# Designing a minibinder against gamma-hemolysin component B

The target is gamma-hemolysin component B from *Macrococcus canis*.

Target sequence: MIIKKTLSTLLLSTLLMPSAMTHAAETSQPIGNGAVVHKTTANADSPENDIAQILNFNFIKDKNYDKEILILKTSGTIHSGYQAPDPRQYNSSSLRWGAQYNVKVQVAGNDSTNIVNYAPKNQNESHEVTSTVGYGVGGNINVSNTLSGGANSSYNFSETVNYQQASYKTSLLKRTNLKNVGWEVEANKIYVNGYGPYTRAQHYNERYGNELFLASRQSSAYAGQNFVHKSAMPVLARENFNPEFISVLTHRPSDNDRDTFINVIYERRTDKYQNFWNGFHWWGQNLKNHEGKSLVATYKINWKDHTAVLQNTEVKY

Starting minibinder: GMTAEEVRAEMEKASKEFEKEFRRLVDMLDSGELSQKEYNKEVTKLIDDHSAKLQELQEMLKEALQ

Folding the sequences together gives this model.
Amino acid sequence: MIIKKTLSTLLLSTLLMPSAMTHAAETSQPIGNGAVVHKTTANADSPENDIAQILNFNFIKDKNYDKEILILKTSGTIHSGYQAPDPRQYNSSSLRWGAQYNVKVQVAGNDSTNIVNYAPKNQNESHEVTSTVGYGVGGNINVSNTLSGGANSSYNFSETVNYQQASYKTSLLKRTNLKNVGWEVEANKIYVNGYGPYTRAQHYNERYGNELFLASRQSSAYAGQNFVHKSAMPVLARENFNPEFISVLTHRPSDNDRDTFINVIYERRTDKYQNFWNGFHWWGQNLKNHEGKSLVATYKINWKDHTAVLQNTEVKY
Amino acid sequence: GMTAEEVRAEMEKASKEFEKEFRRLVDMLDSGELSQKEYNKEVTKLIDDHSAKLQELQEMLKEALQ
Repeated sequence: MIIKKTLSTLLLSTLLMPSAMTHAAETSQPIGNGAVVHKTTANADSPENDIAQILNFNFIKDKNYDKEILILKTSGTIHSGYQAPDPRQYNSSSLRWGAQYNVKVQVAGNDSTNIVNYAPKNQNESHEVTSTVGYGVGGNINVSNTLSGGANSSYNFSETVNYQQASYKTSLLKRTNLKNVGWEVEANKIYVNGYGPYTRAQHYNERYGNELFLASRQSSAYAGQNFVHKSAMPVLARENFNPEFISVLTHRPSDNDRDTFINVIYERRTDKYQNFWNGFHWWGQNLKNHEGKSLVATYKINWKDHTAVLQNTEVKY
Repeated sequence: GMTAEEVRAEMEKASKEFEKEFRRLVDMLDSGELSQKEYNKEVTKLIDDHSAKLQELQEMLKEALQ
């Protein structure tokens, strides 16, 4: 048998080695009427915290507008921090679950760069959150609550967000201003096996406390076996959140312009849900913010070259 | 020793004392007298102490029923 080693065909392996060079490459597309979009990406992760940032940068240079524009989409993954109960615990047991997720974007170090719009804008309790940021030549930025940007909208460029949050709600964080935007996705109305709604509250009543993940009030099972089945929990409570948010930044060019730095912060807050036998029946309670984990990444933005480069990361335990 | 009826009465007493103390801690959290972190620590201790007391009473009940 003749052995023809086709793996030695240098063609594929050699051409793939300089992937770092392709990181600097961007795509450039006219979007009409003297405007061009330049697209690039950057990412950061924390394997130890199971948090990943995947960022899409859309730089718009528009001769009809006196500022440069960045439409930034922040995506990725934030693990819930779920931890199953120990089924051998007899009188008291607990599980950990993903109760809240935060995504924040902060402008640092450059007074001429501002956050001027963002999506989604409104508090949203829908199972699926959708929003579109549309750009019209001349600096016209619009935000809608649909993937199409509204059936009658005509944009030169648009970007969308779409994420799932069943049993959770999205709210804008209070510190939103010209340099900061953030979103909170927090457990809201949770129904389990037809019962509820429940929240992160410490307790609801003096008889059973918070029954959020309690399987039975009267069972003879061990505490560690007296939680609802994992599959009955919301996905965001037991798996992960896959965020998608948009921040719109503007920058006024000048001879003394410097690079813009942005901090992108992904956080989770993990609650500890506990059950225990009080002598007569089972009680449930929720301990808010039992653990918090984050990934803070700083990106350097070059408005002239349309680049975004990760500078450093910080993780908190 | 104690009869099963007497042990069950002690369990009921312990449970009511637990519920009273738990309510007190919740009230302190709601009023701002305790932070969330302080409340989490205090209520964890309360539950651990109650669980230990209940385990002792459960062993006494088991012996009383032999």

Nobody has measured binding here: every structure and effect comes from a structure prediction model.

## Around the target's Asn278 and Leu287

We begin with E19I and N40R, a pair predicted to diminish binding. In the parent, the binder's Glu19 hydrogen-bonds to the target's Asn278 and rests on Trp283, while Asn40 lies against target Leu287 and bonds to the backbone of Lys288. Isoleucine cannot keep the first bond, and arginine may be too long for the second. The mutant has no reliable placement, so either could be responsible.

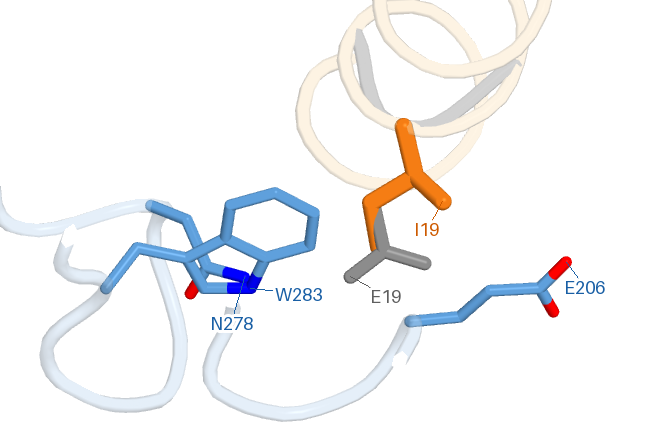
E19I, laid onto the parent's pose, near target Glu206, Asn278 and Trp283, with the old side chain gray, the new one orange and target residues blue. Here and below, any dashes link polar atoms that lie close in one sampled model; the discussion ignores those that don't recur across predictions.

E12Y with N40G leaves predicted binding about level. Tyrosine covers the target's Phe280, as glutamate did. Glycine gives up the bond to target Lys288 and only grazes Leu287. Other contacts shift in both directions, with the binder's Tyr39 moving from Gln202 onto Leu287, perhaps in compensation. We keep the parent.

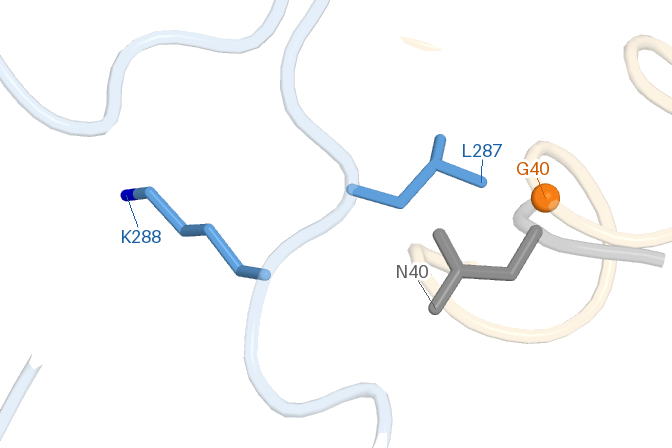
N40G beside target Leu287 and Lys288.

The mutant carrying S15H, F18H and V26I is expected to be a weaker binder. The parent's Ser15 bonds to the backbone of target Asn278 and touches Phe280, its Phe18 meets Phe276, and its Val26 meets His203. Histidine might crowd the serine's spot or be too polar to replace phenylalanine, but there is no dependable model of the complex to check.

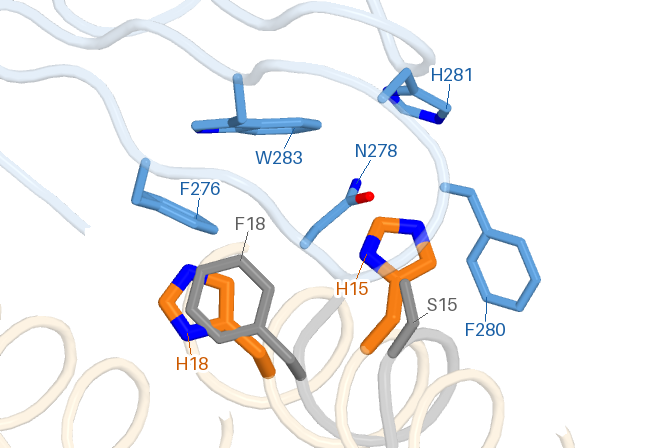
S15H and F18H among target Phe276, Asn278, Phe280, His281 and Trp283.

V43L plus Q58W is also predicted to bind worse. On the binder's second helix, Val43 sits against the target's Gln285, and Gln58 hydrogen-bonds to Asn91. Both replacements add bulk, which may not fit, though the mutant's position is too uncertain to tell.

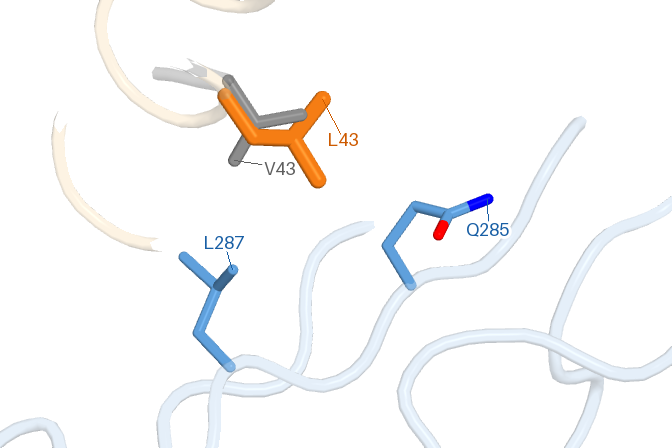
V43L next to target Gln285 and Leu287.

With R23G and N40D, the binder is predicted to bind more weakly and has no settled placement. Its Arg23 only brushed the target's Glu206, but glycine can destabilize a helix. Aspartate, unlike Asn40, cannot donate a hydrogen bond to target Lys288's backbone. Since the earlier N40G mutant managed without that bond, the new charge or the loosened helix seems a likelier cause.

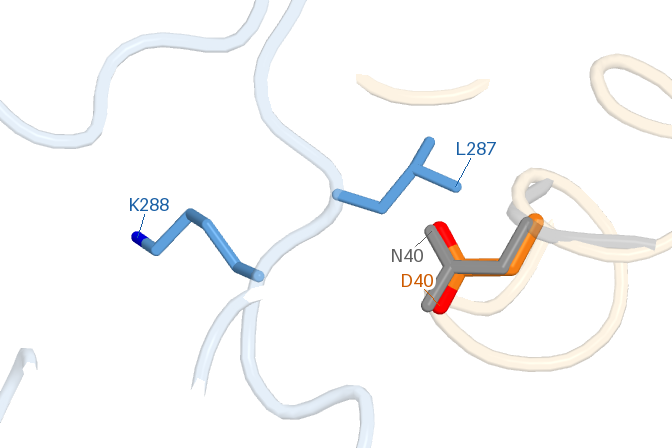
N40D, laid onto the parent's pose, by target Leu287 and Lys288.

## From the target's Phe280 across to Gln202

E12R and F22Y make little difference to predicted binding, so the parent stays. Arginine lies on the target's Phe280 just as glutamate and tyrosine did, suggesting that charge matters little here. The binder's Tyr22 keeps phenylalanine's contact with target Trp283 but loses Gln285.

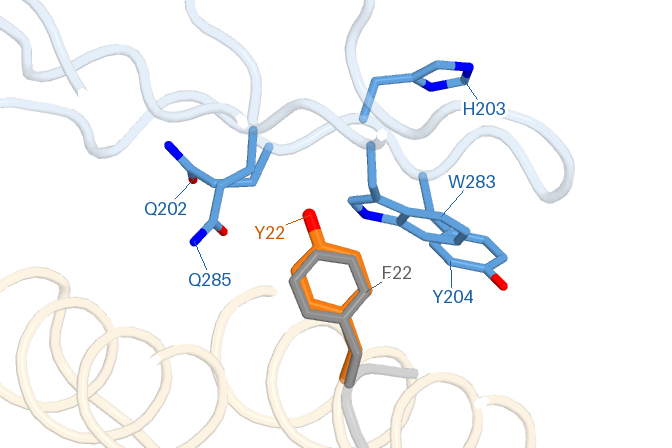
F22Y with target Gln202, His203, Tyr204, Trp283 and Gln285.

Next come Y39R and L54Q, which are predicted to diminish binding. The parent's Tyr39 leans on target Gln202, and its Leu54 nestles against Trp277, Asn278 and Gly279. The model cannot place this mutant with confidence; making both side chains more polar plausibly costs hydrophobic packing.

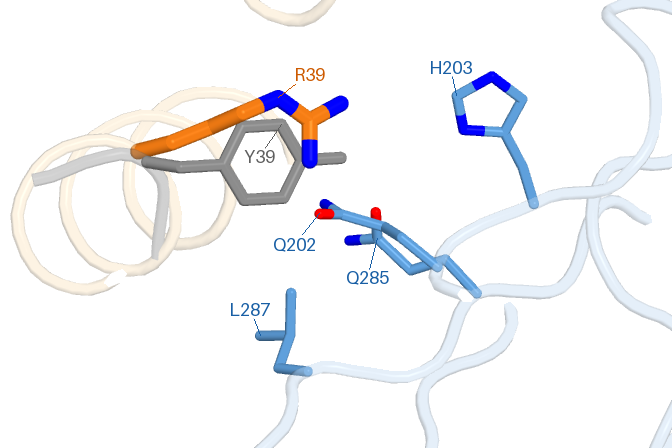
Y39R near target Gln202, His203, Gln285 and Leu287.

Combining I47L, L54A and Q55N gives a mutant expected to be a weaker binder, again without a trustworthy pose. The binder's Ile47 touched target Phe276 and Gln285, while Gln55 hardly reached Asn91. Alanine probably leaves a gap where Leu54 sat, although leucine's different branching at 47 could also matter.

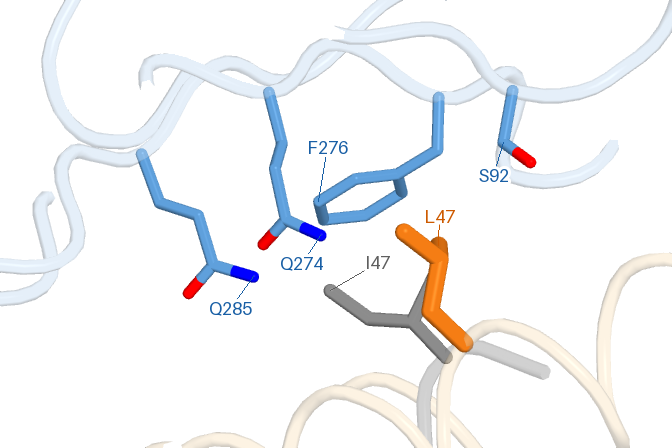
I47L among target Ser92, Gln274, Phe276 and Gln285.

M11I, S15A and L29H are together predicted to boost binding. Where the binder's Met11 had no lasting contact, isoleucine reaches target Gly279 and Phe280. Ala15 loses serine's hydrogen bond but stays on Phe280, and His29 hydrogen-bonds to Gln202, which leucine merely touched. The binder's Val43 also picks up Leu287. Added nonpolar contact and a polar partner for Gln202 could both help. This mutant becomes the parent.

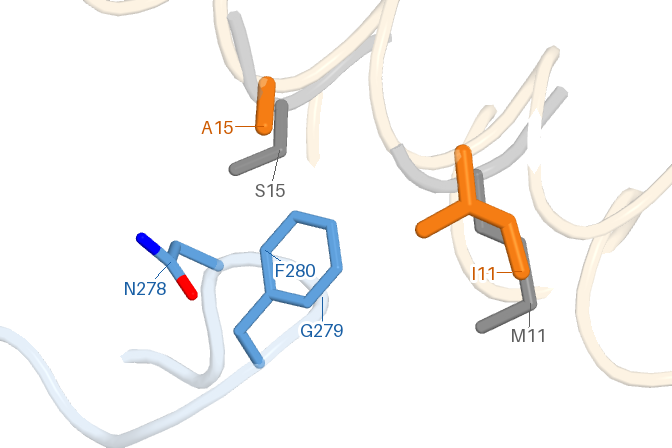
S15A and M11I beside target Asn278, Gly279 and Phe280.

## Around the target's Trp283

Adding A14L and F22M yields a mutant predicted to bind more tightly. The binder's Phe22, which in this parent lies on target Tyr204 and Gln285, gives way to a flexible methionine on Trp283. Its Phe18 now reaches Trp283 too, and His50 gains Phe276, suggesting a snugger fit on these rings. Position 14 makes no consistent target contact before or after, so any contribution is probably indirect. Both mutations carry forward.

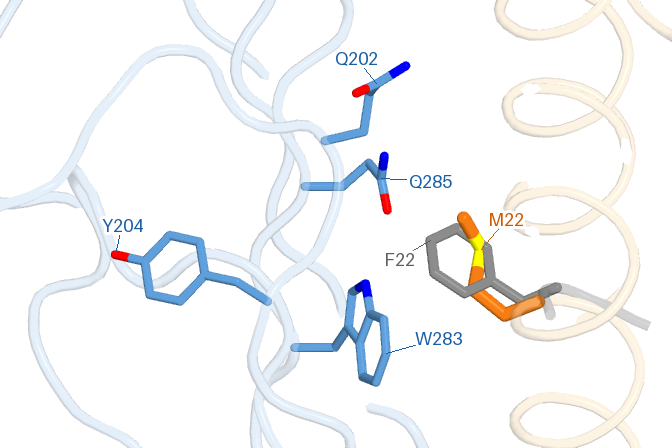
F22M with target Gln202, Tyr204, Trp283 and Gln285.

For A15S with R23F, predicted binding is essentially unchanged. Serine keeps the contact with target Phe280 and adds a bond to Asn278. Phenylalanine settles against the target's His203, Glu206 and Trp283, where arginine only skimmed Glu206. These contacts don't explain the lack of gain, and we keep neither mutation.

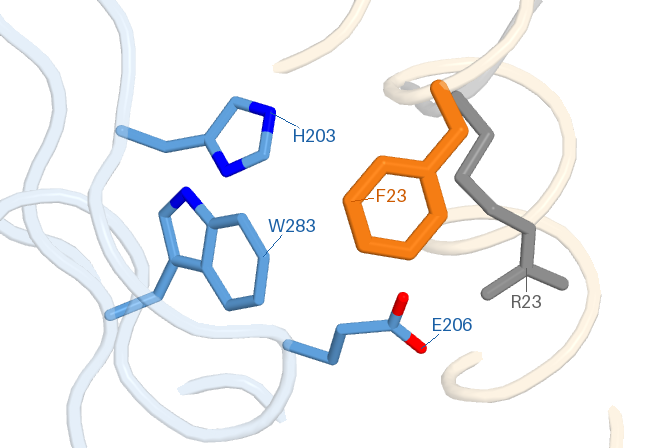
R23F facing target His203, Glu206 and Trp283.

I11V and V43R are predicted to make binding far worse. Valine shortens the binder's reach toward target Gly279 and Phe280, while arginine puts a long, charged chain where Val43 fitted against Gln285 and Leu287. The latter looks more disruptive, but the mutant has no reliable pose to confirm that.

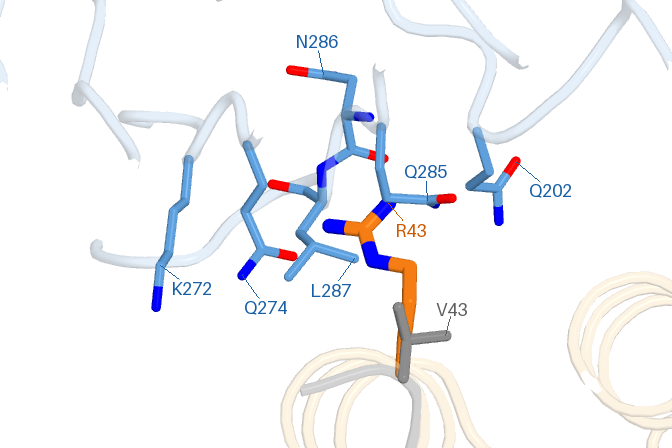
V43R, laid onto the parent's pose, among target Gln202, Lys272, Gln274, Gln285, Asn286 and Leu287.

## The target's Trp277 and His203 regions

The E19R, L54N mutant is expected to be a much weaker binder, and its placement is uncertain. In this parent, Glu19 only grazes target Glu206, Asn278 and His281, whereas Leu54 still fits against Trp277, Asn278 and Gly279. Losing leucine's nonpolar surface is the natural suspect, though the charge reversal may contribute.

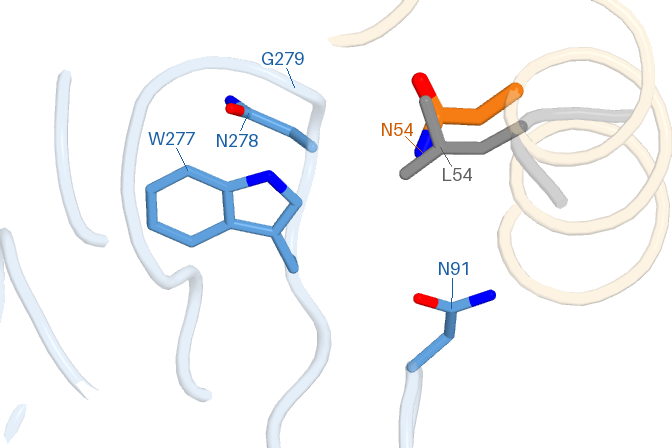
L54N by target Asn91, Trp277, Asn278 and Gly279.

H29Y, T44N and L54K are likewise predicted to diminish binding sharply, leaving no credible pose. Tyrosine replaces the histidine bonded to target Gln202, asparagine replaces a threonine at the fringe of Leu287, and lysine brings charge toward Trp277. Every mutant lacking the binder's Leu54 is predicted to bind worse, which suggests it matters, although it never changes alone.

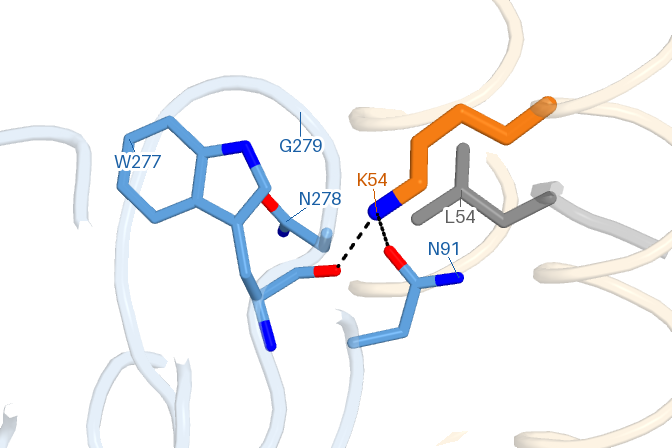
L54K by target Asn91, Trp277, Asn278 and Gly279.

R23F paired with V26I is predicted to bind far better. Phenylalanine again turns arginine's glancing touch on target Glu206 into contact with His203, Glu206 and Trp283. Ile26 stays on His203 with a larger side chain, and the binder's His29 now rests on Gln202 as well as bonding to it. The two mutations may jointly fill the space around His203, or A15S may have masked a benefit of R23F earlier; neither is tested alone. We keep both.

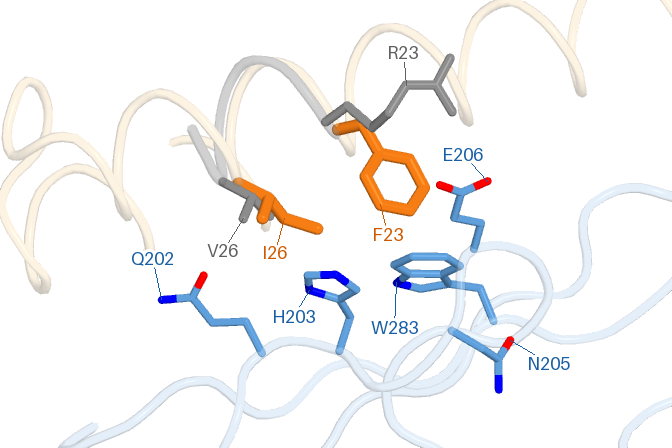
R23F and V26I with target Gln202, His203, Asn205, Glu206 and Trp283.

## What the target asks of a binder

That mutant is the best overall. It carries M11I, A14L, S15A, F22M, R23F, V26I and L29H, has a confidently modelled interface, and is predicted to bind far more tightly than the starting design.

Final sequence: GMTAEEVRAEIEKLAKEFEKEMFRLIDMHDSGELSQKEYNKEVTKLIDDHSAKLQELQEMLKEALQ

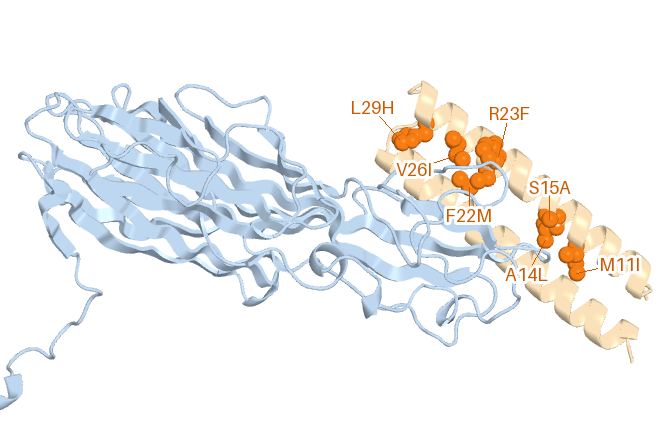
The final complex, with the target pale blue, the binder pale orange and side chains that differ from the start as orange spheres.

On the binder's first helix, the predictions favor nonpolar side chains against the target's rings: Ile11 on Phe280, Phe18 on Phe276 and Trp283, Met22 and Phe23 on Trp283, and Phe23 and Ile26 on His203. They also favor a small residue at 15 and a hydrogen-bonding histidine at 29 for target Gln202, while position 12 appears tolerant.

On the second helix, they favor keeping compact Val43 on target Gln285 and Leu287, Ile47 and His50 on Phe276, and Leu54 by Trp277. The binder's Tyr39, Asn40 and Gln58 supply hydrogen bonds to Gln285, Lys288 and Asn91, respectively.

They argue against polar or small replacements at binder position 54, extra bulk at 43, and charge at 39 or 40, with the caution that each was tried only alongside other mutations.